# Fitting a minibinder to a surface of lysines and exposed grease

How do you grip a surface where flexible, positively charged lysines surround a few exposed hydrophobic side chains? That is the problem facing a 66-residue helical minibinder at this site on a thiol:disulfide interchange protein from Thalassomonas.

Target sequence: MLKKIFLSLALTVASVTTVMAQEFTLGEHYIEIEGQKSTKKEIVEYFSFYCPHCFRQEPFMEEIKASLPPGASFKKNHVNGMPGASNEIQGALTKAMITAKQLGLEKTIIPAIFNRIHVSKKGFSSPQDVRQLFAEQGVEGDKFNKIYNSFTVNMTQKKMQKNTSALRSQGISTVPTLIINGKYKPVSNKIKGKEQYLALVQYLLNKA

Starting binder: MKTFEEFKKEYMEEKGVDEATAEALFALKTLLEAPGFDEEDLEEALKELKKQGLDMKILEEFLKSQ

Backbone model:
């Protein structure tokens, strides 16, 4: 008798848990973009350091990053063509972000760039201001210059520019924008709060 | 992801490569992780690394480990 009751109770619990699945609708909560679907689970955030909304959303982006399953990645793609700085300065900030990743300093440098623009309002007047920012973090000038001017930093920057142009040719020019698995873009005005947005991100990461 | 210094130390100690080689392999690693990186990008990077004198056998072993 006890084994039959235990088996019945287990089936009841399993049935209850399956009813709670969240539903998301293509064309309402998210859209498909043209592009090659990634072979790995990934989120790419398209952003600008000069975008005030990108700055305000940084804590939420860290929440998304912290919620990723093992094997999934969160990557940043810095865009050009935003108001607030020349294309030279915005390009220098793209290279600064890539350089910081190679040095293991992303957690320090990315907030420092945002804060210099949006909090202290000091901003960047030339590419030399980027070198000075790294010097303040203890990076020697020769080490900085070697990485910052490397073929891998330049190639990654060109790739980010190409990625940005591909989205813009599809009418996707707002920042911040998330692209999930190279194919899916959330439509945030149909999402009710952070919890539903996080659920949508997980849904899209797992979508075939 | 391992830092630049962690990666260099590991490769120099375990694989016996010189510092310049370890640095070139780490640069390739960060490039492989770039958003939207594809096979054309890999071919370009490998051509550049070969031009810089990196041993293709070391490159092949590294890529298999990734």

Every structure and outcome here is computed, not measured. Each trial edits the parent sequence, meaning the best binder so far, which stays in place unless a trial improves on it.

## The central loop and helix 3

Trial 1. The binder's loop residue Pro35 nestles against target Val44, Lys75, Asn77 and Met160, while its Leu49, on helix 3, meets target Phe151. True or false: P35R+L49I would cost predicted binding?

Prediction: True, much is lost. No reliable bound arrangement emerges, so contacts cannot tell us which edit is responsible.

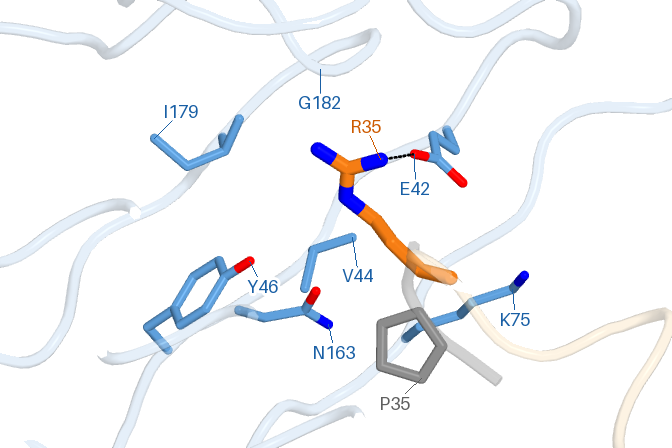
P35R near target Val44, Lys75 and Asn163, with the old side chain gray, the new one orange and target residues blue. Dashes in these pictures mark polar contacts in a single prediction; the text counts only contacts that most of the models share.

Trial 2. Ala34, in the binder's loop, only grazes target Lys75 and Thr156. Does A34Q cost us anything in modelled binding?

Prediction: No, it gains binding, and A34Q is carried forward. The longer glutamine lies against target Thr156 and Lys159, probably filling unused space. The binder also shifts, bringing its Glu19 to target Lys146.

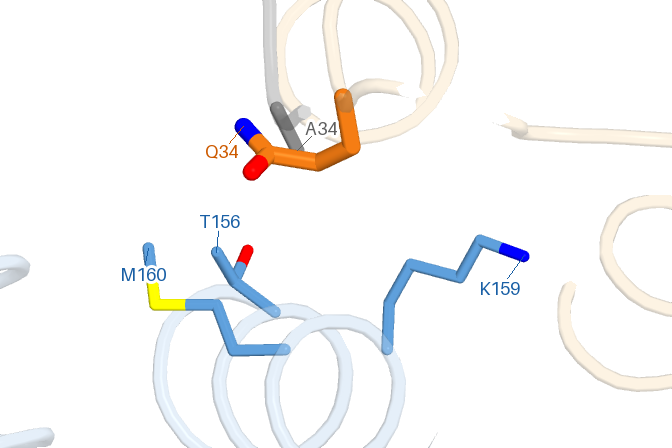
A34Q with target Thr156, Lys159 and Met160.

Trial 3. Binder Leu49 rests on target Phe151. Does predicted binding rise after L49I alone?

Prediction: No, it falls. Isoleucine still meets the ring, but branching nearer the backbone may suit this helical position less well.

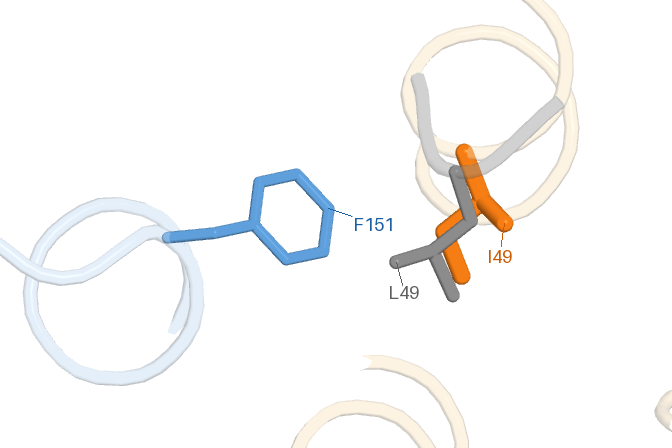
L49I beside target Phe151.

Trial 4. Binder Asp41 forms salt bridges with target Lys159 and Lys162, while binder Leu49 covers target Phe151. Does D41E+L49K bring stronger predicted binding than the parent sequence's?

Prediction: No, binding weakens sharply. The pose shifts and glutamate keeps both bridges, but lysine leaves the ring. Lost hydrophobic contact is a plausible cause, though neither edit is isolated.

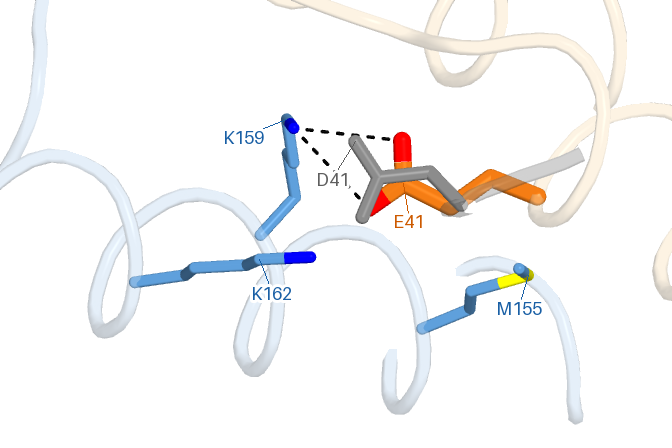
D41E with target Met155, Lys159 and Lys162.

## The helices and their neighboring lysines

Trial 5. Binder Ala27 touches target Phe151 and Thr152; binder Glu44 reaches target Met155, Lys158 and Lys162. True or false: A27P+E44D would reduce expected binding?

Prediction: True, by a lot. The shorter aspartate loses both lysine bridges, and proline trades the ring for target Gln102. Proline may also strain helix 2.

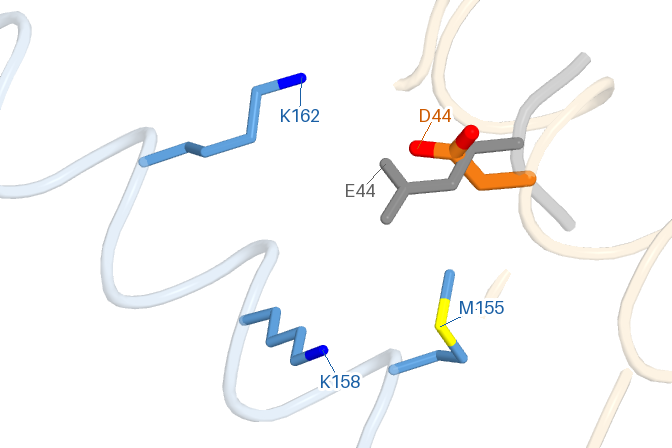
E44D with target Met155, Lys158 and Lys162.

Trial 6. Glu23, on binder helix 2, pairs with target Lys146. Does E23D cost any predicted binding?

Prediction: Yes, binding is lost. The salt bridge disappears, probably because aspartate holds the same charge on an arm one carbon shorter.

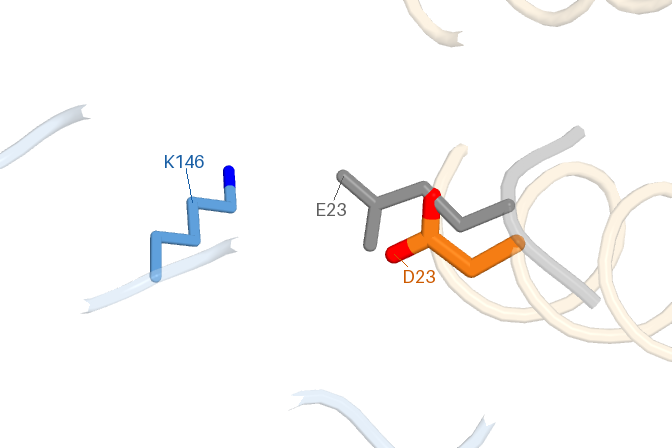
E23D beside target Lys146.

## Around the loop's tip

Trial 7. Binder Pro35 sits against target Val44 and Lys75, its backbone hydrogen-bonded to target Asn163. Does computed binding rise after P35F?

Prediction: No, it falls steeply. The binder shifts, and phenylalanine lands among target Ile98, Lys101, Gln102, Thr152 and Thr156. Proline's niche seems unable to take the larger ring.

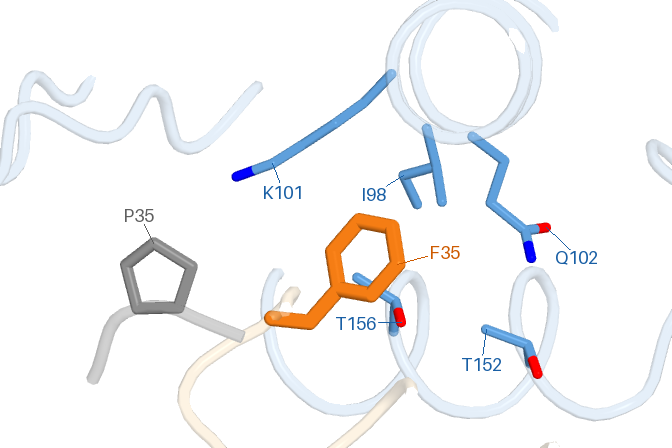
P35F with target Ile98, Lys101 and Gln102, the old binder overlaid on the new pose.

Trial 8. The binder's Glu23 bridges to target Lys146, its Gln34 meets target Thr156 and Lys159, and its Gln52 skims target Phe151. Is E23L+Q34R+Q52D expected to bind more strongly than the parent sequence?

Prediction: No, binding weakens greatly. The binder docks differently, with arginine against target Gln36 and Thr39 and neither other new residue in steady contact. Losing the salt bridge probably contributes, as in trial 6.

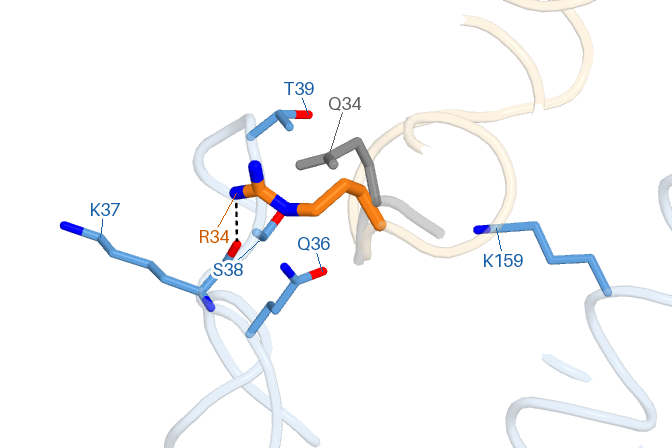
Q34R with target Gln36, Lys37 and Thr39, the binders overlaid.

Trial 9. Binder Pro35 occupies its niche by target Val44 and Lys75. True or false: P35R alone would cost predicted binding?

Prediction: True, and heavily. As in trial 1, the binder cannot be placed with confidence. Proline's compact, rigid ring may both fit the niche and shape the loop.

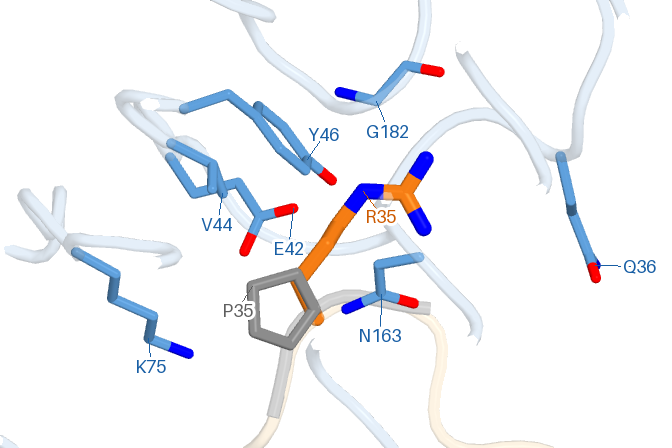
P35R with target Val44, Lys75 and Asn163.

## Where helix 2 meets the loop

Trial 10. Binder Thr30 leans on target Thr152, and binder Asp38 brushes target Gln36. Does T30V+D38E cost us any modelled binding?

Prediction: No, it gains binding, and both edits join the parent sequence. Valine swaps a hydroxyl for a methyl and keeps the same partner, while glutamate only grazes target Gly35 and Lys159. These contacts do not explain the gain.

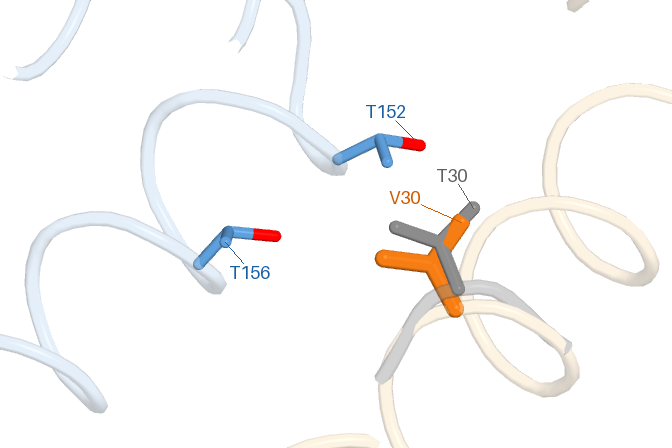
T30V with target Thr152 and Thr156.

Trial 11. Binder Leu31 presses on target Met155; binder Asp41 bridges target Lys159 and Lys162. Does predicted binding rise after L31T+D41N?

Prediction: No, it drops sharply. In a shifted pose, the small, polar threonine makes only glancing contacts, and neutral asparagine meets the methionine without either bridge. Both losses could matter.

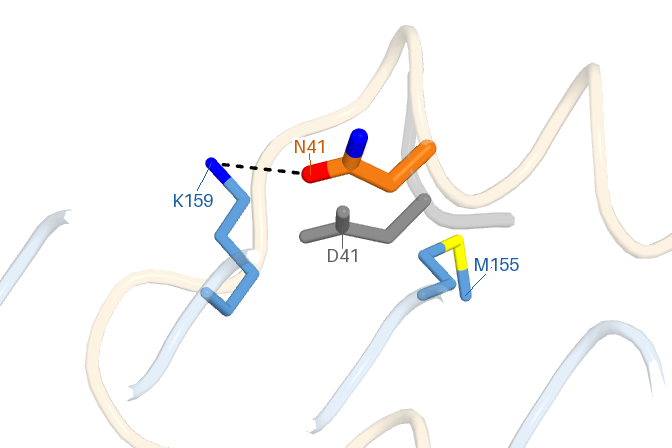
D41N with target Met155 and Lys159, the binders overlaid.

Trial 12. Binder Val30, Gln34 and Pro35 touch target Thr152, Lys159 and the Val44 niche, respectively. Does V30H+Q34E+P35L strengthen predicted binding over the parent sequence?

Prediction: No, binding is far weaker. Histidine keeps its partner, but the binder shifts: glutamate pairs with target Lys101 and leucine moves to target Thr156. Given trials 7 and 9, removing proline is a likely contributor.

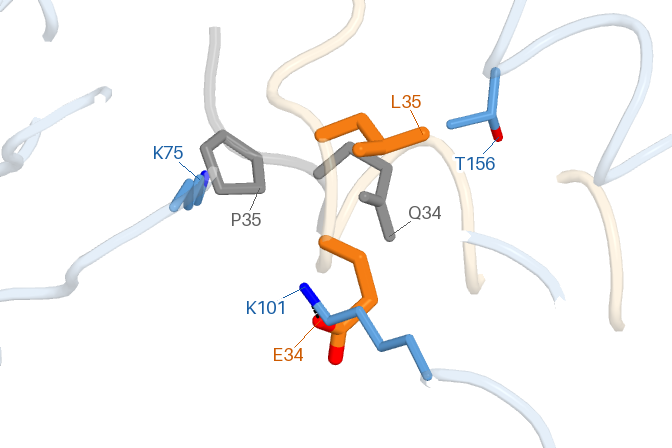
P35L and Q34E with target Lys75, Lys101 and Thr156, the binders overlaid.

Trial 13. Binder Lys29 and Leu54 have no lasting target contact, while binder Leu31 meets target Met155. True or false: K29Q+L31I+L54Q would cost expected binding?

Prediction: False; binding is about the same, and the parent sequence stays. Isoleucine keeps the methionine contact and both glutamines remain unengaged, which probably explains the tolerance.

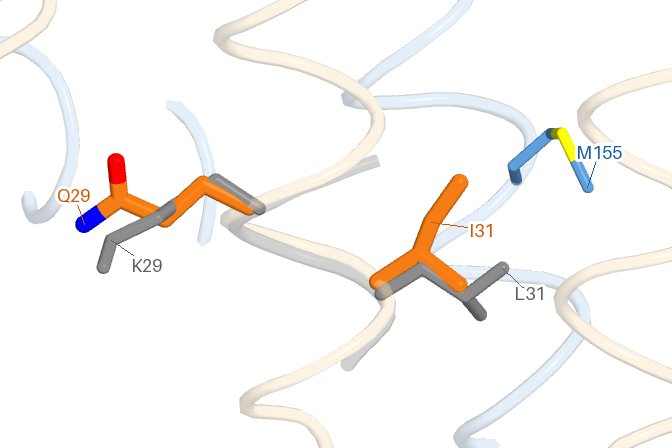
L31I and K29Q, shown with target Met155.

Trial 14. Binder Gln34 lies on target Lys159. Binder Thr3 skims target Gln102 through Gly104, and binder Glu38 skims target Gly35 and Lys159. Does T3N+Q34E+E38H cost any computed binding?

Prediction: Yes, a great deal. The new glutamate still lies on the lysine, without a salt bridge, and the other two positions remain marginal. The contacts leave so large a loss unexplained.

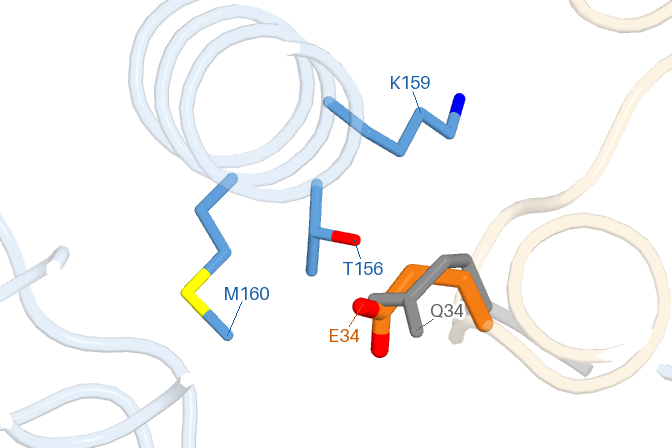
Q34E with target Thr156, Lys159 and Met160.

## Along the target's Met155 helix and the rim

Trial 15. Phe37, in the binder's loop, hardly reaches target Lys159. Does modelled binding rise after F37I?

Prediction: No, it falls. Isoleucine is equally peripheral, but binder Leu31 slips from target Met155 to Lys159. The aromatic ring may help position its neighbors.

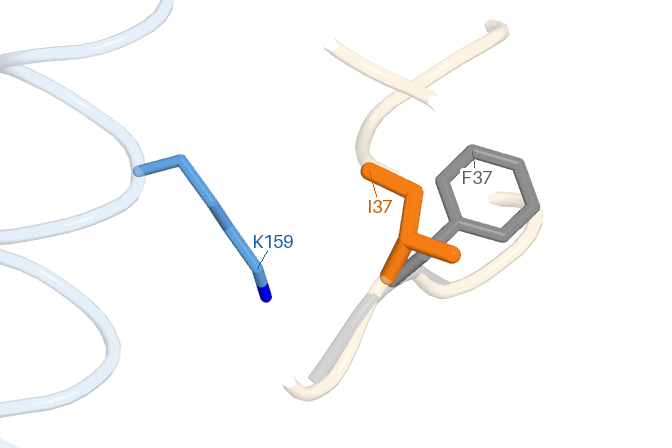
F37I beside target Lys159.

Trial 16. Glu44, on binder helix 3, bridges target Lys158 and Lys162. Does E44K bring stronger predicted binding than the parent sequence's?

Prediction: No, binding weakens drastically. Both bridges vanish, the pose shifts and the new lysine rests on target Met155. Reversing the charge probably turns attraction into repulsion.

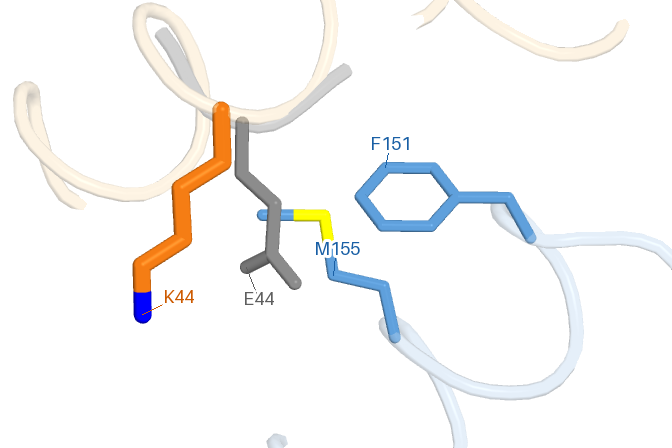
E44K with target Phe151 and Met155, the binders overlaid.

Trial 17. The binder's Glu5, on helix 1, has no steady partner, its Leu31 touches target Met155, and its Glu33 makes a backbone hydrogen bond to target Lys75. True or false: E5D+L31I+E33D would cost predicted binding?

Prediction: False; it gains binding, and all three edits are kept. Binder Asp5 bridges to target Lys143, binder Asp33 adds a bridge to target Lys75, and isoleucine stays on the methionine. Binder Glu38 and Glu40 also find lysines, though binder Glu19 loses one. Better charge pairing is a plausible reason, but no edit can take sole credit.

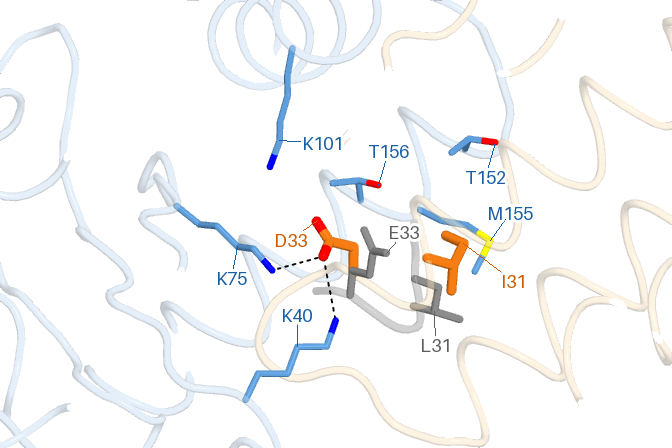
E33D and L31I with target Lys75 and Met155.

## The whole interface

The best design combines E5D+T30V+L31I+E33D+A34Q+D38E and is predicted to bind far better than the start, with a confidently modelled interface.

Final binder: MKTFDEFKKEYMEEKGVDEATAEALFALKVILDQPGFEEEDLEEALKELKKQGLDMKILEEFLKSQ

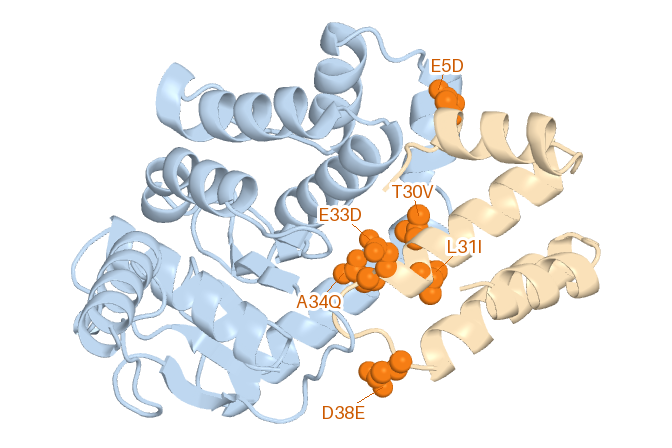
The final complex, with the target pale blue, the binder pale orange and side chains changed from the start as orange spheres.

In the binder's loop, the predictions favor Pro35 against target Val44 and Lys75, with Gln34 alongside on target Thr156 and Lys159. For the exposed hydrophobic patch, they favor binder Leu49 on target Phe151 and leucine or isoleucine at binder position 31 on target Met155. The binder's small, nonpolar Ala27 and Val30 cover target Thr152.

Around that patch, the predictions favor acids of suitable length. Binder Glu23 appears to need its full reach to target Lys146, whereas aspartates serve at binder positions 5, 33 and 41, facing target Lys143, Lys75 and Lys159.

The single edits argue against putting bulky residues in place of binder Pro35, shortening its Glu23, reversing the charge of its Glu44, or exchanging its Phe37 or Leu49 for isoleucine. Proline in helix 2, a polar residue at 31 and a neutral one at 41 also look risky, although each appears only alongside other edits.